The target is an anti-sigma factor antagonist from a Hydrogenedentes bacterium.

Target sequence: MSDKPLVSFDVRGAITVGQIEAGSVLDAMNVSQFGAQVGDYVKRNPGLRLLLDFGRVEYLSSAVLTELLRINQACKADGGDLKLCSLNKDIAKVFEITNLDKLFTIYSAPADEAVIKYARSLTIEAEETAWSHVQKDV

Starting nanobody, numbered sequentially along the chain rather than by an antibody scheme: QVQLVESGGGLVQAEGSLRLSCLVSGDVPSLDYEGWYRQAPGKQREFVARIDDENSIGYADSVRGRFTISKDNSKKTLYLQMGSLQPEDTAVYYCRLYNPFDYWGQGTQVTVSS

Predicted starting complex, target first:
Amino acid sequence: MSDKPLVSFDVRGAITVGQIEAGSVLDAMNVSQFGAQVGDYVKRNPGLRLLLDFGRVEYLSSAVLTELLRINQACKADGGDLKLCSLNKDIAKVFEITNLDKLFTIYSAPADEAVIKYARSLTIEAEETAWSHVQKDV
Amino acid sequence: QVQLVESGGGLVQAEGSLRLSCLVSGDVPSLDYEGWYRQAPGKQREFVARIDDENSIGYADSVRGRFTISKDNSKKTLYLQMGSLQPEDTAVYYCRLYNPFDYWGQGTQVTVSS
């Protein structure tokens, strides 16, 4: 009873993994609690670099997609980011058809590999900033 | 050998649009990132846009909302759609394929007149 959160969080270096534990279905019945748990965690952890692991999720509804957009905005608003991993092929197709794959970074790899890719992306983004840094040098 | 050839540059009036292409030829190893960079006269080369192998996209703040990066793997081509062009966008634009290796094109000139 007391040990059944919808999402569990595991800090992996600079990346925090949120494993979705809501069973195989994430839908309108549990989306509000899911959103509240993730949103509260984001609020307590400014600059959070969150990787949501969908490895146990076989189905999600459109209500969840709206909630993921809200979480994404919350992460970016305080300097963090949200990325997803382990979408099954049916869910991945929904993201592709709706063009949500253009709004989210989605790793096809499981969480352990996706964490490595996420950490690498932080290095690449730092290099991009260095390339965009305009030095007043004559 | 790997070659990157940019095309689509030229002279365009302010508020105009251009679409740059980067044709990739040769036996390209697996790479995680493809991107566009630019260098204006007298300035350091700067980042413009990047797309990765999971289609995650990043833009420099100066171009966000005006430029769109895309790719067509079947044509081995990377694109940069540039809209709402301003004179400050005048530069040589380079495509780059990178990580773990690093390949650059020769560049294509974009000139935006007032």
């Amino acid at each position: 009873m007391s040990d059944k959160p919808l999402v569990s969080f595991d800090v992996r270096g600079a990346i925090t993994v949120g494993q979705i534990e809501a069973g195989s279905v994430l839908d309108a019945m549990n989306v509000s609690q899911f959103g509240a748990q993730v949103g509260d965690y984001v609020k307590r952890n400014p600059g959070l670099r969150l990787l949501l692991d969908f490895g146990r999720v076989e189905y999600l509804s459109s209500a969840v997609l709206t909630e993921l957009l809200r979480i994404n905005q919350a992460c970016k608003a305080d300097g963090g980011d949200l990325k997803l991993c382990s979408l099954n092929k049916d869910i991945a197709k929904v993201f592709e058809i709706t063009n949500l794959d253009k709004l989210f970074t989605i790793y096809s790899a499981p969480a352990d590999e996706a964490v490595i890719k996420y950490a690498r992306s932080l290095t690449i983004e730092a290099e991009e900033t260095a390339w965009s840094h305009v030095q007043k040098d004559v | 050998q790997v070659q990157l050839v940019e095309s689509g540059g030229g002279l365009v009036q302010a508020e105009g649009s251009l679409r740059l292409s980067c044709l990739v030829s040769g036996d390209v190893p697996s790479l995680d990132y493809e991107g566009w960079y630019r260098q204006a006269p007298g300035k350091q080369r700067e980042f413009v846009a990047r797309i990765d192998d999971e289609n995650s996209i990043g833009y420099a703040d100066s171009v966000r909302g005006r430029f769109t990066i895309s790719k067509d793997n079947s044509k081995k081509t990377l694109y940069l759609q540039m809209g709402s062009l301003q004179p400050e966008d005048t530069a040589v634009y380079y495509c780059r394929l990178y990580n773990p290796f690093d390949y650059w094109g020769q560049g294509t000139q974009v000139t935006v007149s007032s």

All structures and binding outcomes are predictions from modeled interfaces, not measurements.

## Candidate 1

The first swap, p.Gly58Lys, replaces a CDR2 glycine with no steady hold on the target. Predicted binding is improved, and this candidate becomes the parent sequence. Lys58 forms a salt bridge with the target's Glu128, although the binder's Ser56 lets go of Thr105. A positive charge probably suits this acidic stretch of helix.

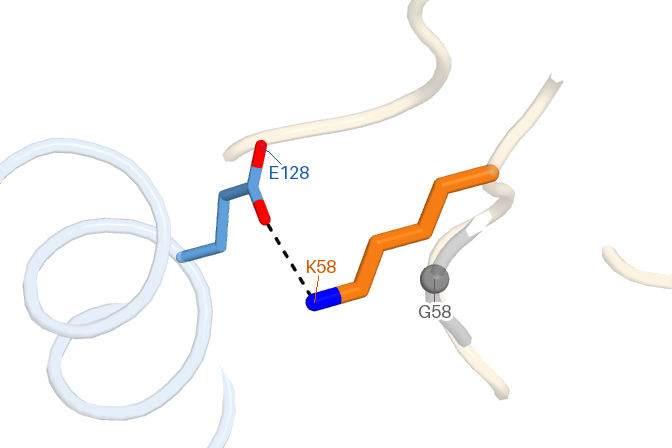
p.Gly58Lys beside the target's Glu128, with the old side chain gray, the new one orange and target residues blue. In every panel, a dashed line is a polar contact in that particular model; a bond that most other predictions lack is treated as absent in the text.

## Candidate 2

Next come p.Glu54Gly in CDR2 and p.Arg96Lys and p.Asn99Ser in CDR3. On the target, Glu54 hydrogen-bonds to Ser108, Arg96 pairs with Glu127, and Asn99 meets Arg120 and Ile124. Predicted binding is sharply reduced. No reliable placement emerges, and the cost cannot be assigned to one swap.

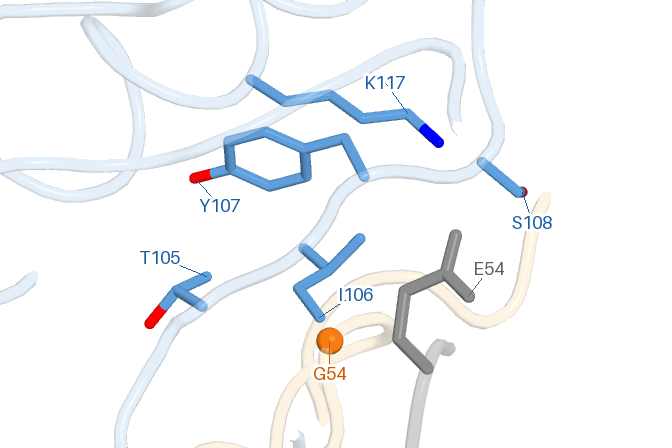
p.Glu54Gly with the target's Thr105 to Ser108 and Lys117.

## Candidate 3

Here p.Tyr33Met in CDR1 joins p.Asp52Glu and p.Ser56Asp in CDR2. Only Tyr33 has a steady partner, the target's Ile124. The candidate is expected to be a stronger binder and becomes the parent sequence. In a shifted pose, Met33 lies against the target's Lys117, Arg120 and Ser121, Glu52 hydrogen-bonds to Ser121, and Asp56 engages Lys83 and Thr105. Flexible methionine and better-placed acids may share the credit.

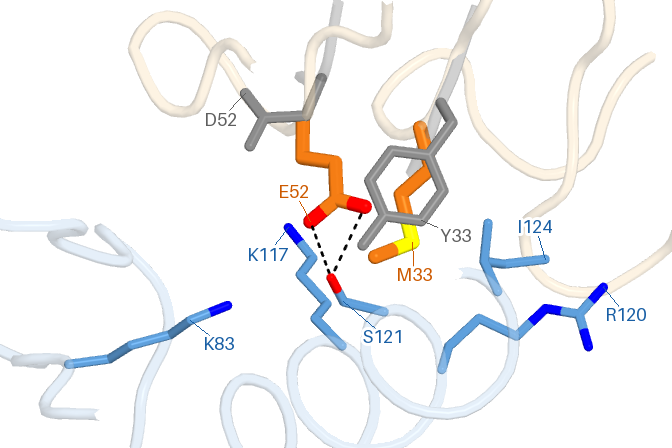
p.Tyr33Met and p.Asp52Glu among the target's Lys83, Lys117, Arg120, Ser121 and Ile124.

## Candidate 4

This candidate combines p.Glu34Met in CDR1, p.Glu54Thr and p.Tyr98Ile in CDR3. Neither glutamate holds the target steadily, while Tyr98 rests on its Ile124 and makes a backbone hydrogen bond to Arg120. Predicted binding is reduced. Met34 finds no partner, Thr54 meets the target's Thr105 and Tyr107, and Ile98 retains only Ile124. The lost hydrogen bond may contribute.

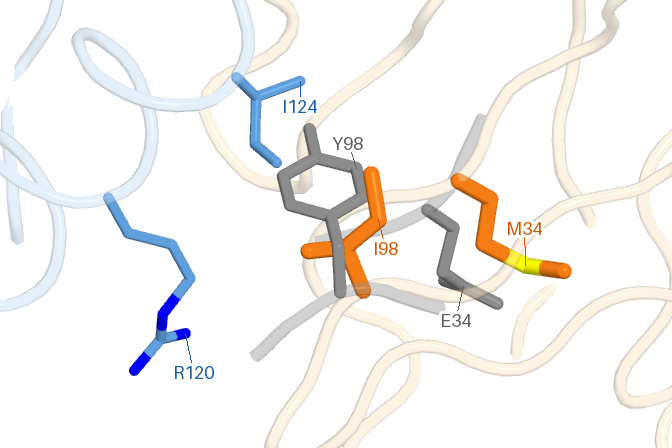
p.Tyr98Ile and p.Glu34Met with the target's Arg120 and Ile124.

## Candidate 5

Two CDR1 swaps, p.Val28Ile and p.Leu31Phe, accompany p.Glu54Thr, all at positions without steady target contacts. A weaker binder is expected. The larger CDR1 residues reach nothing, and Thr54 again meets the target's Thr105 and Tyr107. Meanwhile the binder's Met33 and Tyr98 lose their hold on Arg120, perhaps outweighing gains elsewhere.

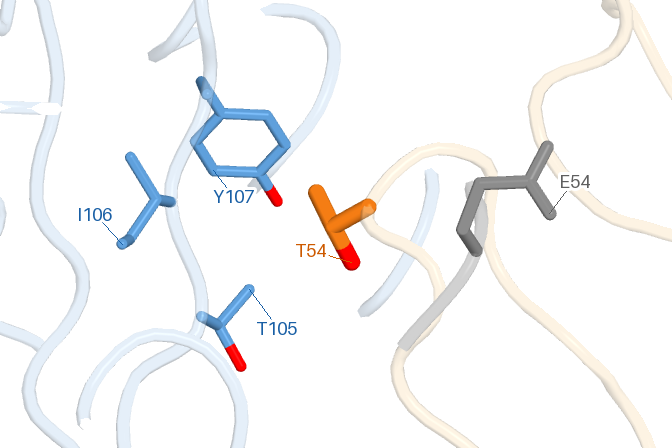
p.Glu54Thr with the target's Thr105, Ile106 and Tyr107, the old binder laid onto the new pose.

## Candidate 6

Three charges go with p.Arg50Gly and p.Lys58Leu in CDR2 and p.Asp102Ile in CDR3. Arg50 bridges the target's Glu125 and Glu128, Lys58 grazes Glu125, and Asp102 sits near the like-charged Glu127. Predicted binding is greatly reduced, and the pose is uncertain. Losing Arg50's paired salt bridges plausibly costs more than any relief from repulsion.

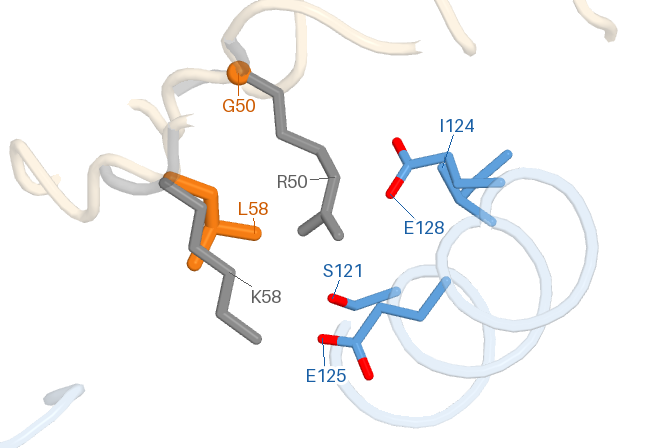
p.Arg50Gly and p.Lys58Leu laid onto the earlier pose, with the target's Ser121, Ile124, Glu125 and Glu128.

## Candidate 7

Now p.Glu54Thr stands alone, replacing a glutamate that has no steady partner. The result is expected to be a much weaker binder. Thr54 nestles against the target's Thr105, Ile106 and Tyr107, but the binder's Tyr37 loses Glu128 and its Met33 loses Lys117. In this background, the local fit may come at the expense of distant contacts.

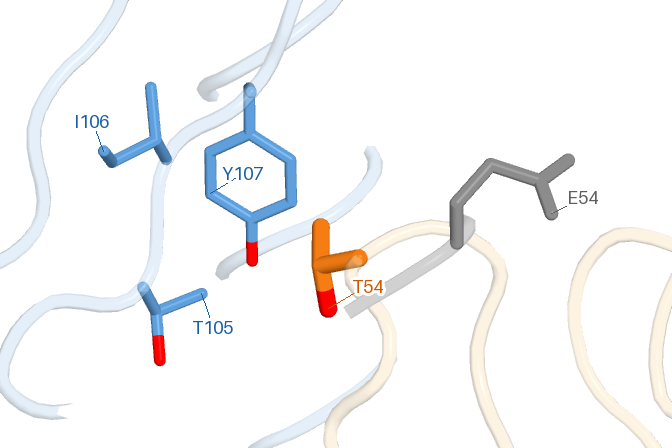
p.Glu54Thr beside the target's Thr105, Ile106 and Tyr107.

## Candidate 8

The single swap p.Asn99Gly removes a side chain that only brushes the target's Lys117 and Arg120. Predicted binding is reduced. Gly99 scarcely reaches Arg120, and although the binder's Asp32 gains a salt bridge there, its Asp56 loses one with Lys83. These exchanges do not clearly explain the decline.

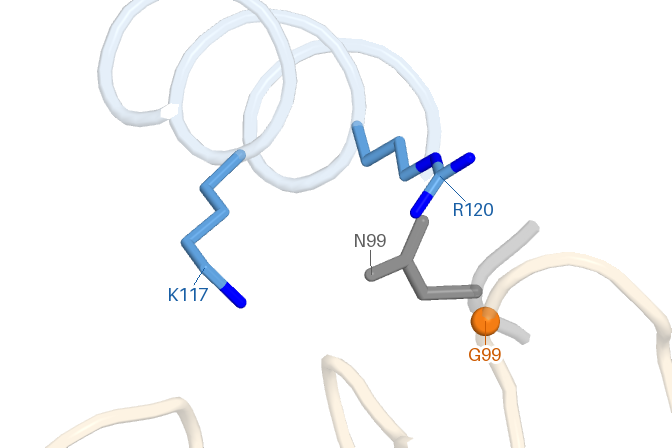
p.Asn99Gly near the target's Lys117 and Arg120.

## Candidate 9

The swaps are p.Arg50Lys, p.Asp56Trp and p.Arg96Ser. On the target, Arg50 pairs with Glu125 and Glu128, Asp56 with Lys83 and Thr105, and Arg96 with Glu127. Predicted binding is reduced by a wide margin. The nanobody docks differently, with Lys50 at the target's Glu58 and Asp90, and Trp56 against Lys89. Disturbing several charge pairs together probably unseats the original pose.

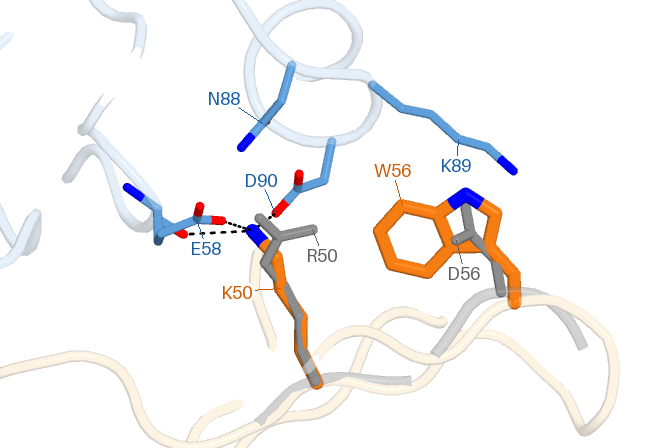
p.Arg50Lys and p.Asp56Trp with the target's Glu58, Asn88, Lys89 and Asp90, the old binder laid onto the new pose.

## Candidate 10

With p.Asn99Lys, a positive charge replaces the asparagine that skims the target's Lys117 and Arg120. The candidate is expected to bind far more weakly and cannot be placed with confidence. Repulsion from those two basic residues is a likely cause.

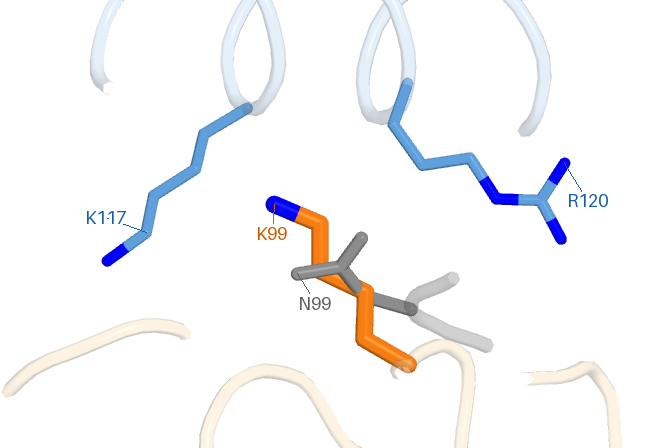
p.Asn99Lys laid onto the earlier pose, with the target's Lys117 and Arg120.

## Candidate 11

In CDR2, p.Asn55Leu replaces a residue in slight contact with the target's Asp101, Phe104 and Ile106. Predicted binding is strongly reduced, with no dependable pose. Such light contacts do not explain the loss; asparagine may support a turn conformation that leucine adopts poorly.

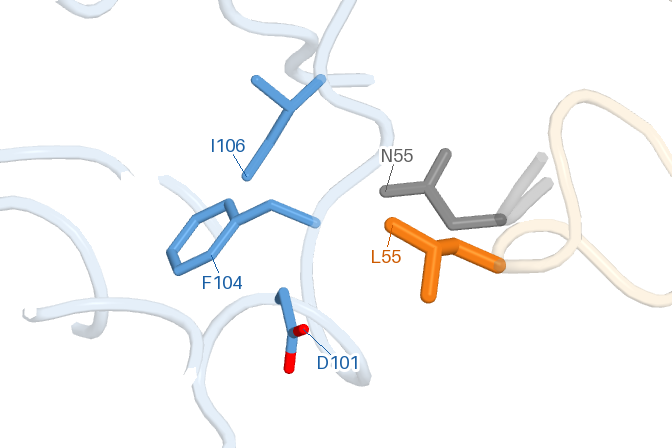
p.Asn55Leu with the target's Asp101, Phe104 and Ile106.

## Candidate 12

This candidate unites p.Glu54Thr, p.Tyr98Ile and p.Asn99Gly. Glu54 lacks a steady partner, Tyr98 contacts the target's Arg120 and Ile124, and Asn99 grazes Lys117 and Arg120. Predicted binding is improved, making this the parent sequence.

Thr54 fits against the target's Thr105 to Tyr107, Ile98 covers Arg120 and Ile124, and Gly99 makes a backbone hydrogen bond to Arg120. The binder's Asp32 now bridges both Lys117 and Arg120. Since Thr54 and Gly99 each fare worse alone, the gain appears to depend on context, perhaps because a slimmer CDR3 lets both loops settle together.

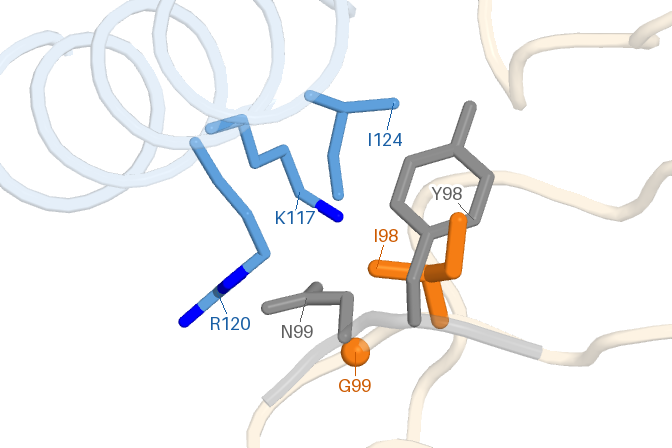
p.Tyr98Ile and p.Asn99Gly with the target's Lys117, Arg120 and Ile124.

## Candidate 13

CDR2 receives p.Glu52Arg, p.Thr54Asp and p.Asn55Gly. Glu52 hydrogen-bonds to the target's Ser121 close to Glu125, Thr54 lies along Thr105 to Tyr107, and Asn55 has no steady contact. A far weaker binder is predicted, with its placement unresolved. Arginine may sacrifice the hydrogen bond, while aspartate may be poorly suited to a snug fit against a largely nonpolar patch.

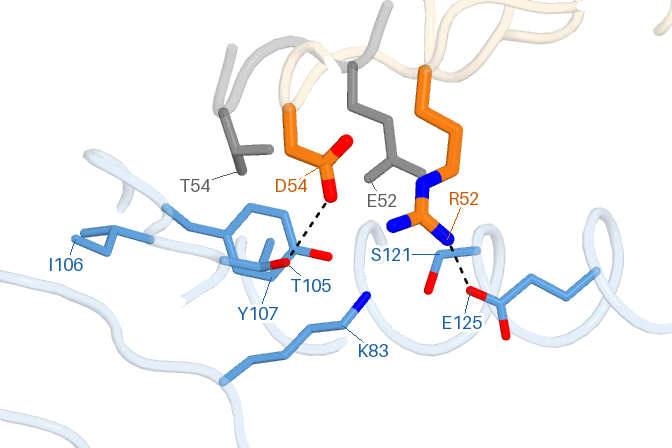
p.Thr54Asp and p.Glu52Arg with the target's Lys83, Thr105 to Tyr107, Ser121 and Glu125.

## Candidate 14

The swaps p.Asp56Glu, p.Lys58Leu and p.Gly99Ser alter residues that hold the target's Thr105, Glu125 and Arg120, respectively. Predicted binding is reduced. Glu56 keeps the hydrogen bond to Thr105, but Leu58 and Ser99 find no steady partners. Arg120 trades the binder's Asp32 for Asp102, and Lys58's salt bridge is gone, which may account for part of the decline.

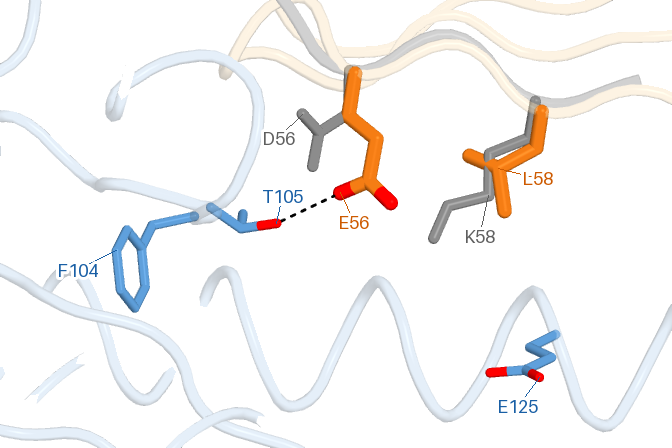
p.Asp56Glu and p.Lys58Leu with the target's Phe104, Thr105 and Glu125.

## Candidate 15

Here p.Asp32Ser joins p.Arg50Leu and p.Gly99Leu. Asp32 pairs with the target's Lys117 and Arg120, Arg50 spans Ile124, Glu125 and Glu128, and Gly99 bonds to Arg120. This is expected to be a much weaker binder, and no convincing complex forms. Removing complementary charges from both ends of the site is the probable reason.

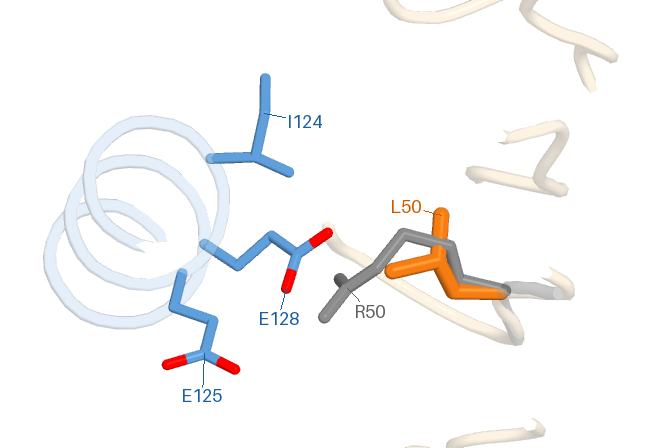
p.Arg50Leu laid onto the earlier pose, with the target's Ile124, Glu125 and Glu128.

## Candidate 16

This set comprises p.Leu31Gly, p.Met33Asn and p.Ile98Tyr. Leu31 skims the target's Lys117, while Met33 and Ile98 share Arg120 and Ile124, with Met33 also reaching Ser121. Predicted binding is reduced. Tyr98 adds the target's Thr123, but Asn33 keeps only Ile124, and the binder's Asp32 loses Lys117. A looser CDR1 may be responsible.

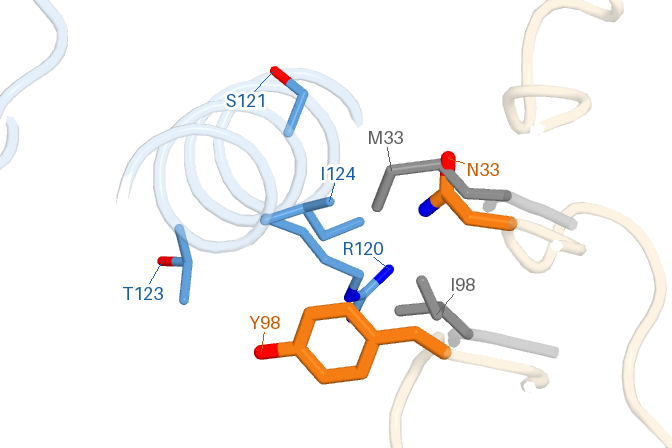
p.Ile98Tyr and p.Met33Asn with the target's Arg120, Ser121, Thr123 and Ile124.

## Candidate 17

Nonpolar side chains arrive with p.Arg50Val, p.Thr54Val and p.Gly99Leu. The outgoing residues engage the target's Ile124, Glu125 and Glu128, its Thr105 to Tyr107, and its Arg120, respectively. Predicted binding is heavily reduced, leaving the pose in doubt. Valine cannot replace arginine's salt bridges, and leucine may crowd Arg120.

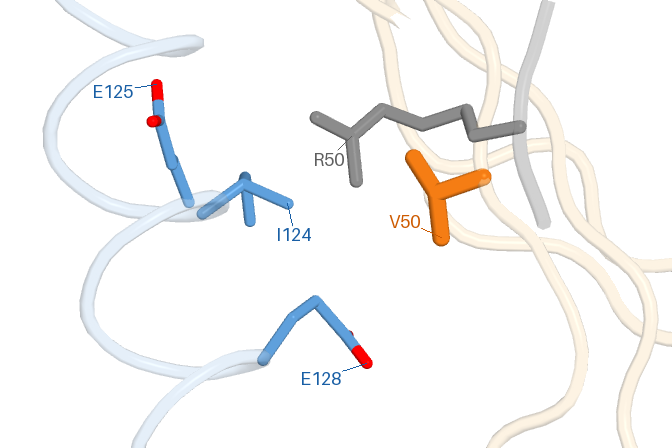
p.Arg50Val with the target's Ile124, Glu125 and Glu128.

## Candidate 18

The swaps are p.Thr54Ile, p.Asp56Tyr and p.Ile98Asn. Thr54 rests along the target's Thr105 to Tyr107, Asp56 hydrogen-bonds to Thr105, and Ile98 covers Arg120 and Ile124. The candidate is expected to be a weaker binder. Ile54 loses steady contact, Tyr56 merely grazes Thr105, and Asn98 retains only Ile124. The bulkier CDR2 residues may fit this surface poorly.

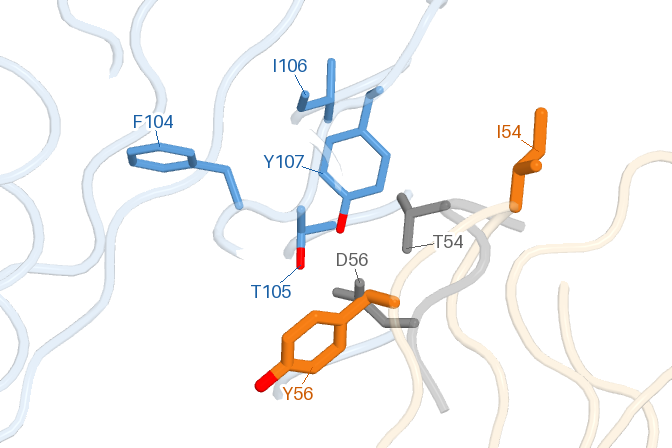
p.Asp56Tyr and p.Thr54Ile with the target's Phe104 to Tyr107.

## What the predictions favor

Candidate 12 is the best overall, carrying p.Tyr33Met, p.Asp52Glu, p.Glu54Thr, p.Ser56Asp, p.Gly58Lys, p.Tyr98Ile and p.Asn99Gly. It is expected to be a much stronger binder than the starting nanobody, although its modeled interface earns only moderate confidence.

Final sequence: QVQLVESGGGLVQAEGSLRLSCLVSGDVPSLDMEGWYRQAPGKQREFVARIEDTNDIKYADSVRGRFTISKDNSKKTLYLQMGSLQPEDTAVYYCRLIGPFDYWGQGTQVTVSS

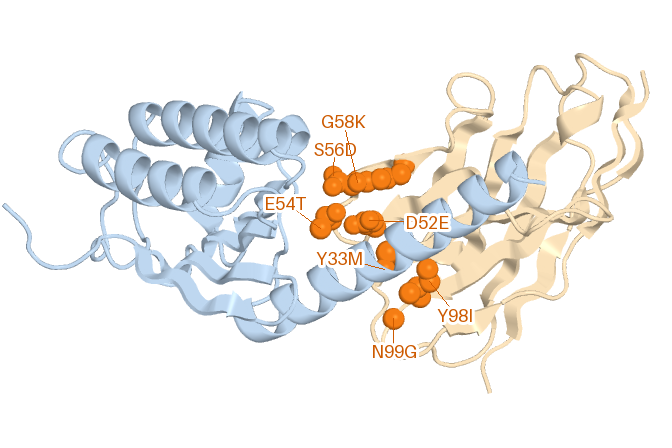
The final complex, with the target pale blue, the binder pale orange and side chains that differ from the start as orange spheres.

The predictions favor matching charges along the target's helix. The binder's Asp32 and Asp53 meet the basic end at Lys117, with Asp32 also reaching Arg120, while its Arg50, Lys58 and Arg96 meet the acidic Glu125, Glu127 and Glu128. Between them, nonpolar Met33 and Ile98 cover the target's Arg120 and Ile124, and Glu52 hydrogen-bonds to Ser121. Compact Thr54 and Asp56 suit the target loop from Thr105 to Tyr107, though Thr54 is favored only alongside Ile98 and Gly99. The binder's framework residues Tyr37, Gln44, Arg45, Phe47 and Trp104, never varied, cover the target's Glu128, Trp131 and Gln135.

The predictions disfavor lysine at binder position 99 and leucine at 55. They also argue against replacing Arg50 or adding bulk at 56 or nonpolar bulk at 99, although that evidence comes only from combined swaps.